# Antibody Fv variants against an Xre/MbcA/ParS-like antitoxin domain

The antibody covers a mostly helical surface, where two helices and the short loop between them present a mix of aliphatic and charged side chains. The target is an antitoxin Xre/MbcA/ParS-like toxin-binding domain-containing protein from Pseudomonadota.

Target sequence: MTKKSELELRIDELQILAIETFGTKTMADAWLHKENFALGATPISMAESESSLEEVKKVLSAISYGGVV

Starting Fv: VH: EVQLVQSGAEVKKPGASVKVSCKASGYTDEVHWDHWVRQAPGQGLEWIGGISAYRGITKYRQKFQGRVTMTADTSTSTVYMELSSLRSEDTAVYYCARHIIYDEDGNIFSGLTVWGQGTLVTVSS VL: DVQVTQSPSSLSASVGDRVTITCRSSQSLLGGLGFNALSWYLHKPGKAPQLLIYEASNRASGVPDRFSGSGSGTDFTLTISSLQPEDFATYYCMQDFDQPLTFGQGTKVEIK

Modelled complex:
Amino acid sequence: MTKKSELELRIDELQILAIETFGTKTMADAWLHKENFALGATPISMAESESSLEEVKKVLSAISYGGVV
Amino acid sequence: EVQLVQSGAEVKKPGASVKVSCKASGYTDEVHWDHWVRQAPGQGLEWIGGISAYRGITKYRQKFQGRVTMTADTSTSTVYMELSSLRSEDTAVYYCARHIIYDEDGNIFSGLTVWGQGTLVTVSS
Amino acid sequence: DVQVTQSPSSLSASVGDRVTITCRSSQSLLGGLGFNALSWYLHKPGKAPQLLIYEASNRASGVPDRFSGSGSGTDFTLTISSLQPEDFATYYCMQDFDQPLTFGQGTKVEIK
Repeated sequence: MTKKSELELRIDELQILAIETFGTKTMADAWLHKENFALGATPISMAESESSLEEVKKVLSAISYGGVV
Repeated sequence: EVQLVQSGAEVKKPGASVKVSCKASGYTDEVHWDHWVRQAPGQGLEWIGGISAYRGITKYRQKFQGRVTMTADTSTSTVYMELSSLRSEDTAVYYCARHIIYDEDGNIFSGLTVWGQGTLVTVSS
Repeated sequence: DVQVTQSPSSLSASVGDRVTITCRSSQSLLGGLGFNALSWYLHKPGKAPQLLIYEASNRASGVPDRFSGSGSGTDFTLTISSLQPEDFATYYCMQDFDQPLTFGQGTKVEIK
């Protein structure tokens, strides 16, 4: 396996965290690719930098604590 | 490699509750969801629900909502499923199954990767 | 809920036969990133189910290459190219496109 770029690693991390949050790969991918009002962007596009990735991680953490049953 | 080991068989009366445990052993440095699936005699496989222990999120199939509770003890790598108000139609083998989301080789997966050996719960009238 | 239906419900076969089982979904299982949220399991009485195929066509670790999966969208196939004595079992497809996770009704493969 060849080296993954830093962008690819951040995308993988975000995908993993979203699957852990939403329960299936398909549900996670749908969330990652839909414009998110709280972020002002698609969550996946925010993997472009470490700082924007951290904003998405905060939203995922809030979903975990704040209301999904 | 991860193994899931479940608690032993249970015999219950209608109206009682049962709590089945599922302990993960072996290498466990993966991100996952744990699920419970049952098979009643002569029937197929039926998903009951799942838990993400690190996120503290549970999802239950609607027909079990209100009767099932899934919990986790991350210090012992154990998840539990408690089913209350048991009926004869709840007689089944109950399996825990793990969706390993991410392995140490960098792969992202779907599907129920690892299964426990099953726990027979008999509800006798 | 997403439903999956298997065909046939049972079949009889001999060692060495090619076996084909189909699974049809009530809606497309093709995700936006081009993967299909369908998996295949083998189940023998008294044993845990075993994952054979994930994402329609990927063989799980340790699964012999006589097992293959194909299909996309709503129609999927599990093929056993040359049936072995240990392959007499019940086979299930499962969708994980959306929750609740749902299984096909099963296909029992019996010795002829």

All structures and outcomes here are computed predictions, not measurements, and real binding may differ. Binder residues are marked HC (heavy chain) or LC (light chain), and unmarked residues belong to the target. Numbering runs sequentially along each chain and follows no antibody scheme. Each mutant is made from the running best and compared with it.

## 1. HC Ile101Leu

HC Ile101, in CDR-H3, rests against target Ile16, Ile19 and Glu20. With leucine here, the mutant scores far below the starting design, which remains the running best. The complex can no longer be placed with confidence, so the new contacts are unknown. Since the two side chains are isomers, the site probably depends on the β-branched shape of isoleucine.

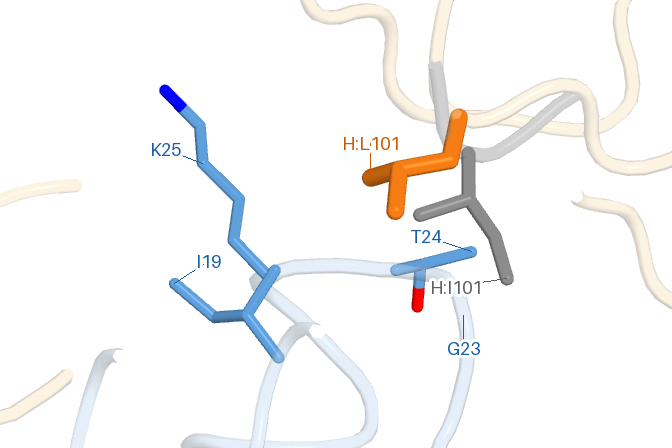
HC Ile101Leu near target Ile19, Gly23, Thr24 and Lys25, with the old binder laid onto the new pose (old side chain gray, new one orange, target blue). Dashes in these pictures mark polar contacts in a single prediction; the text counts only contacts that most of the models share.

## 2. HC Ile108Asp

Further along CDR-H3, HC Ile108 lies on target Gln15 and Ile16. Aspartate is predicted to weaken binding greatly and is not kept. It finds no stable partner, and hydrogen bonds from HC Trp33 and HC Ser52 to the backbone of target Ile19 and Glu20, respectively, disappear. A short, charged side chain likely cannot replace the nonpolar packing on this helix.

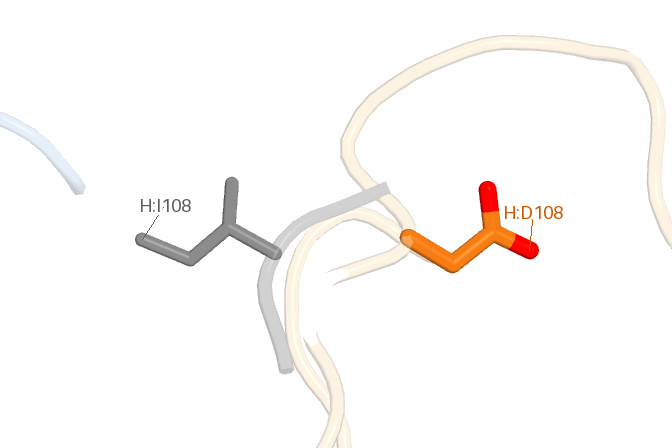
HC Ile108Asp, with the old binder laid onto the new pose and no target residue close enough to draw.

## 3. HC Ile108Leu

The same isoleucine over target Gln15 and Ile16 now becomes leucine. Predicted binding is sharply reduced, and the starting design stays. No reliable binding pose emerges. Taken with the aspartate result, this suggests that the position needs a particular shape and that hydrophobicity alone is insufficient.

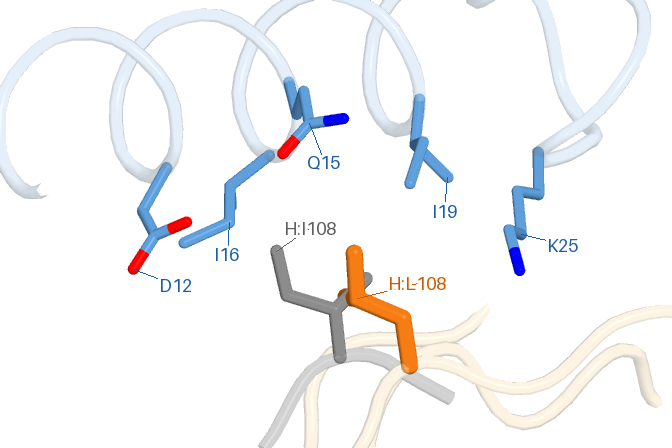
HC Ile108Leu with target Asp12, Gln15, Ile16, Ile19 and Lys25.

## 4. LC Gly32Val

LC Gly32, in CDR-L1, makes no consistent contact with the target. Valine is predicted to improve binding, and this mutant becomes the running best. The new side chain sits against target Asp29 and Ala30, plausibly covering helix surface that glycine cannot reach.

Elsewhere, HC Tyr102 meets target Asp12 and LC Gln99 hydrogen-bonds to the Gly23 backbone, while some HC contacts with Glu20 and Thr21 drop out. Part of the benefit may therefore come from a resettling of the whole interface.

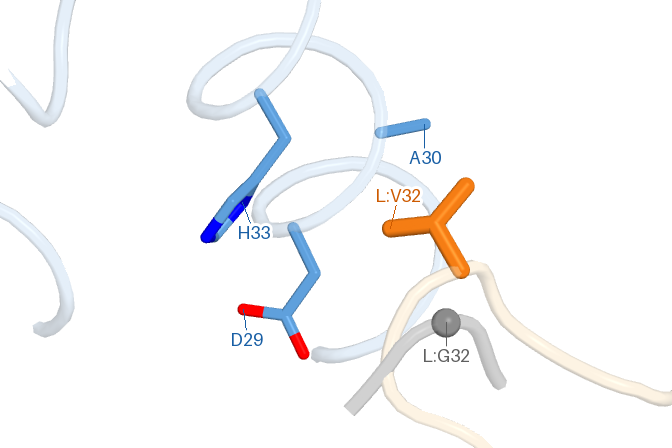
LC Gly32Val beside target Asp29, Ala30 and His33.

## 5. HC Gly106Asp and LC Phe97Arg

HC Gly106, in CDR-H3, hydrogen-bonds through its backbone to target Lys4. LC Phe97, in CDR-L3, does the same with Thr24 and also touches Thr26 and Met27. With both replaced, predicted binding is essentially unchanged, and neither mutation is carried forward.

Both backbone bonds survive. LC Arg97 keeps Thr26 but loses Met27, and HC Ile57 picks up Thr21. The pair may be tolerated because main-chain bonds need no specific side chain, although offsetting effects cannot be excluded.

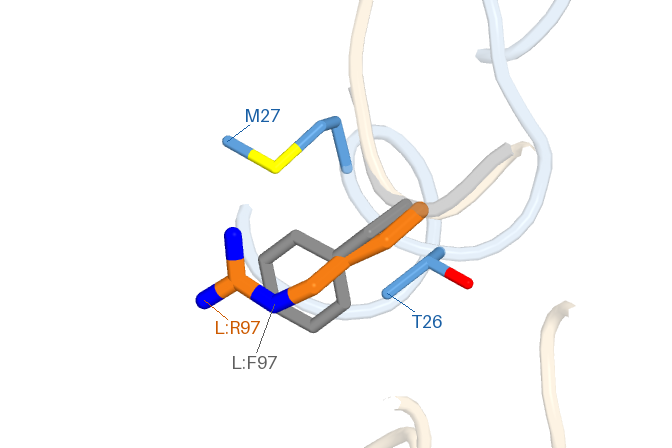
LC Phe97Arg with target Thr26 and Met27.

## 6. LC Phe97Tyr

This mutation adds a hydroxyl to the ring that lies against target Thr26 and Met27. The mutant scores level with the running best, so phenylalanine stays. Tyrosine preserves the existing contacts and adds a backbone hydrogen bond to Thr26, while HC Ile101 gains contact with Ile16. These additions bring no clear benefit, and the two rings appear to do much the same job.

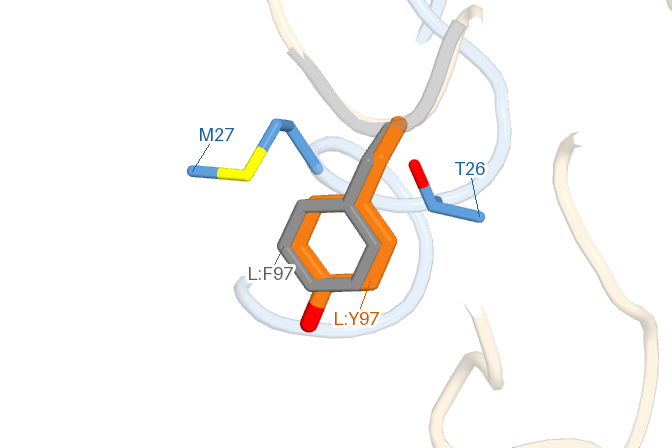
LC Phe97Tyr next to target Thr26 and Met27.

## 7. HC Ile108Asp and LC Gln99Leu

In the running best, HC Ile108 contacts target Gln15 and Lys25, while LC Gln99, in CDR-L3, lies against Gly23 and hydrogen-bonds to its backbone. The double mutation is predicted to impair binding and is dropped.

HC Asp108 forms a salt bridge with Lys25, LC Leu99 moves onto Thr24, and the bond from HC Gly106 to Lys4 is lost. Mutant 2 makes the aspartate the likelier cause, though neither mutation is isolated here. A new salt bridge need not repay the loss of nonpolar packing.

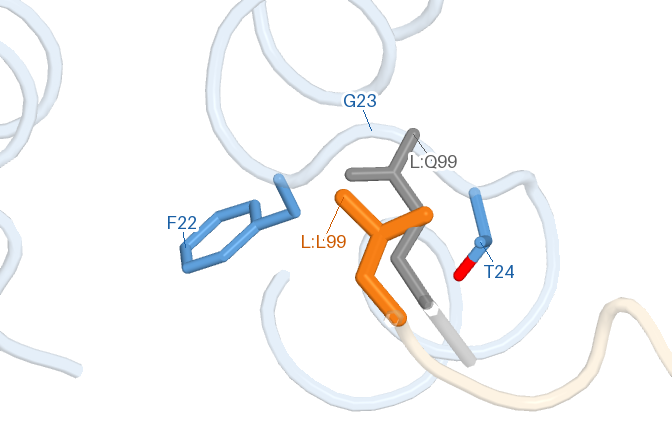
LC Gln99Leu with target Phe22, Gly23 and Thr24.

## 8. HC Ile57Leu

HC Ile57, in CDR-H2, only grazes target Glu20, Thr21 and Ser64. Leucine leaves predicted binding about the same and is not adopted. It settles against Ser64 and Tyr65, while HC Arg55 gains hydrogen bonds to Tyr65 and HC Lys59 bonds to the Phe22 backbone. The added contacts do not explain the flat result. This loosely packed site seems less sensitive to shape than the CDR-H3 isoleucine positions.

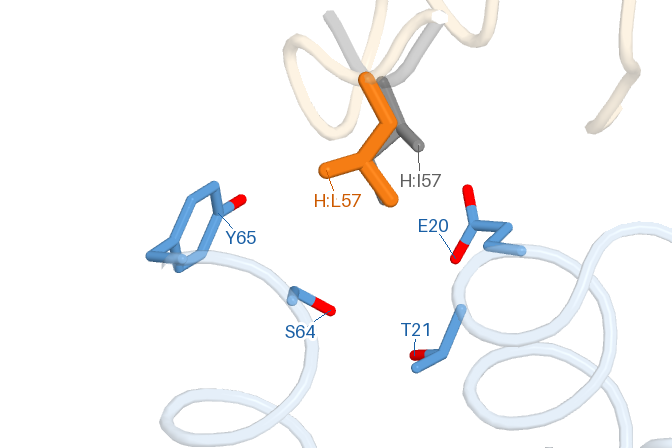
HC Ile57Leu among target Glu20, Thr21, Ser64 and Tyr65.

## 9. HC Gly106Arg and LC Gln99Ser

These mutations replace the glycine whose backbone bonds to target Lys4 and the glutamine that engages Gly23. The mutant scores far below the running best and is discarded.

Both hydrogen bonds vanish. HC Arg106 merely brushes Lys4 and Leu9, and LC Ser99 hardly reaches Met27. HC Tyr102 also loses Asp12, and LC Phe97 loses Met27. Arginine may be repelled by Lys4, and serine may be too short to engage the target loop, but their shares of the loss cannot be separated.

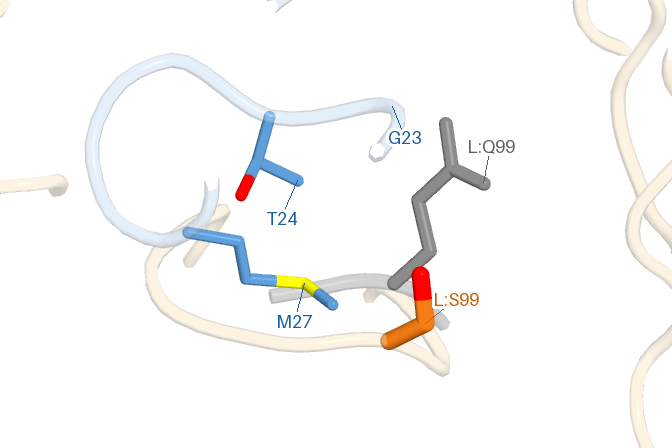
LC Gln99Ser with target Gly23, Thr24 and Met27.

## 10. LC Asp98Ser

LC Asp98, in CDR-L3, leans on target Met27. With serine, predicted binding is about unchanged, and the running best stands. Serine still touches Met27, while HC Ile101 gains Ile16 and HC Ile108 loses Lys25. Contact with a methionine probably makes little use of the negative charge.

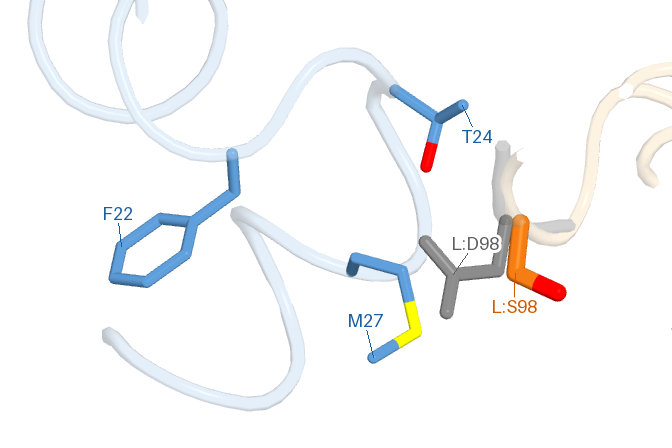
LC Asp98Ser near target Phe22, Thr24 and Met27.

## 11. LC Phe97Leu

An aliphatic side chain replaces the ring over target Thr26 and Met27. The mutant scores on a par with the running best and is not retained. Like arginine, leucine keeps the backbone bond to Thr24 and the packing against Thr26 but gives up Met27, and HC Ile57 again gains Thr21. Aromaticity appears dispensable here.

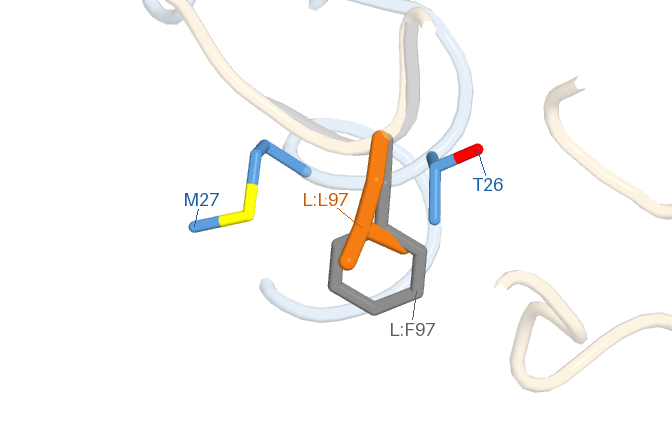
LC Phe97Leu beside target Thr26 and Met27.

## 12. LC Phe35Gln and LC Gln99Leu

LC Phe35, in CDR-L1, has only a glancing contact with target Lys25 in the running best, and LC Gln99 bonds to the Gly23 backbone. Together the mutations are predicted to strengthen binding, and both enter the running best.

LC Gln35 hydrogen-bonds to Lys25, and LC Leu99 trades the Gly23 bond for packing against Thr24. HC Arg55 gains a backbone bond to Tyr65, HC Lys59 bonds to the Thr21 backbone, and LC Phe97 loses Met27. An amide plausibly suits the lysine better than a loosely placed ring, and leucine may retain the bulk that serine lacks. Neither mutation is tested alone, so the credit belongs to the pair.

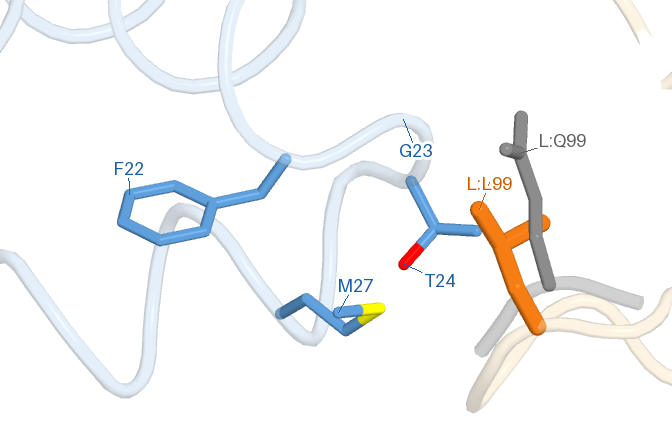
LC Gln99Leu with target Phe22, Gly23, Thr24 and Met27.

## 13. HC Tyr54Arg

HC Tyr54, in CDR-H2, touches target Glu20 in the starting design but has no lasting contact in the running best. With arginine, predicted binding is improved, and the mutation is carried forward. HC Arg54 forms a salt bridge with Glu20. Its neighbor HC Arg55 now packs against Leu17 and bonds to that residue's backbone, and HC Ile57 reaches Tyr65. The likely reason is that a long, positive side chain complements the acidic Glu20 without sacrificing any packing.

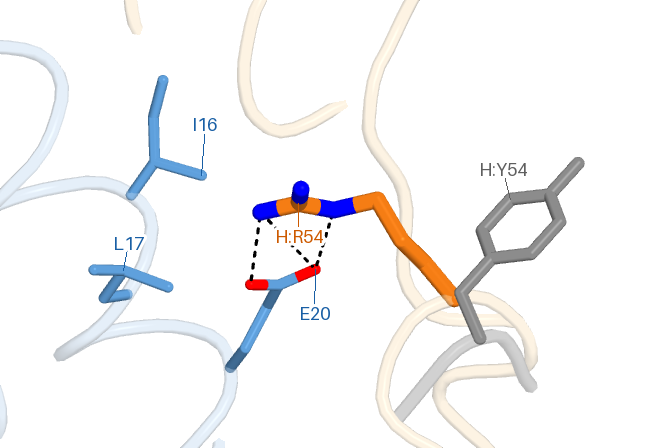
HC Tyr54Arg with target Ile16, Leu17 and Glu20.

## 14. LC Phe97His

LC Phe97 now makes backbone hydrogen bonds to target Thr24 and Thr26 and rests on Thr26 and Met27. The histidine mutant scores about even with the running best, which keeps phenylalanine. Histidine holds only the Thr24 bond and the Thr26 packing. Nearby, LC Asp96 loses its backbone bond to Thr26, LC Asp98 loses Met27 and LC Leu99 loses Gly23. The contacts that every variant here preserves are presumably the ones that matter most.

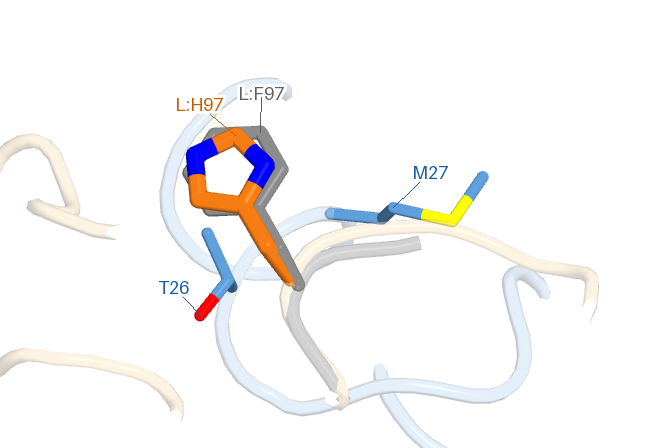
LC Phe97His near target Thr26 and Met27.

## 15. LC Asp98Ile

The aspartate against target Met27 becomes a branched, nonpolar residue. Predicted binding shows no real change, and the mutation is left out. Isoleucine also contacts Met27, and LC Ala37 gains Thr26. Since aspartate, serine and isoleucine fare alike, this site seems largely indifferent to side-chain chemistry.

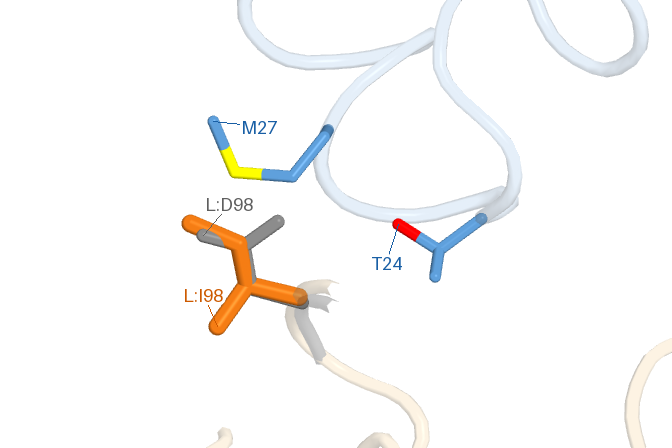
LC Asp98Ile with target Thr24 and Met27.

## The resulting design

The overall best is mutant 13, which carries LC Gly32Val, LC Phe35Gln, LC Gln99Leu and HC Tyr54Arg. It scores far above the starting design, and its interface is predicted with confidence.

Final Fv: VH: EVQLVQSGAEVKKPGASVKVSCKASGYTDEVHWDHWVRQAPGQGLEWIGGISARRGITKYRQKFQGRVTMTADTSTSTVYMELSSLRSEDTAVYYCARHIIYDEDGNIFSGLTVWGQGTLVTVSS VL: DVQVTQSPSSLSASVGDRVTITCRSSQSLLGVLGQNALSWYLHKPGKAPQLLIYEASNRASGVPDRFSGSGSGTDFTLTISSLQPEDFATYYCMQDFDLPLTFGQGTKVEIK

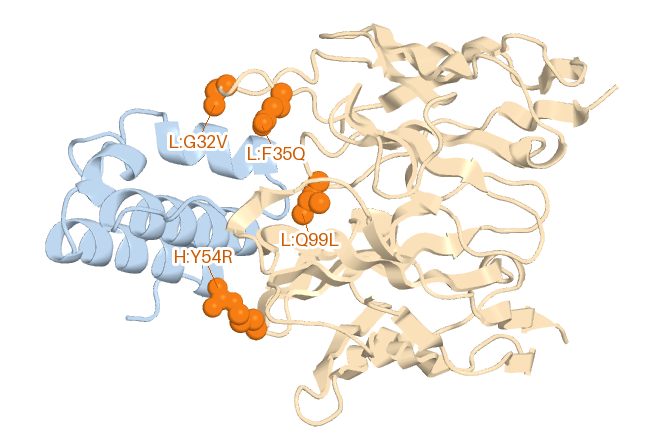
The whole final complex, with the target pale blue, the binder pale orange and the side chains that differ from the start as orange spheres.

## What this target wants from a binder

The predictions favor isoleucine at HC 101 and HC 108, against target Gln15, Ile16, Ile19 and Lys25. Around Glu20 they favor positive charge, supplied by HC Arg54 and HC Arg55, with HC Trp33 packing alongside and bonding to the Ile19 backbone. On the light chain, they favor a small nonpolar side chain such as valine at LC 32, over target Asp29, Ala30 and His33. They also favor a hydrogen-bonding glutamine at LC 35, facing Lys25, paired with leucine at LC 99 on the Gly23–Thr24 loop.

LC 97, LC 98 and HC 57 accept the substitutions tried with little predicted gain or loss. The predictions argue against leucine at HC 101 or HC 108, aspartate at HC 108, and arginine at HC 106 combined with serine at LC 99. Overall, they favor preserving the shape of the CDR-H3 core and adding complementary side chains where the surrounding loops make little contact.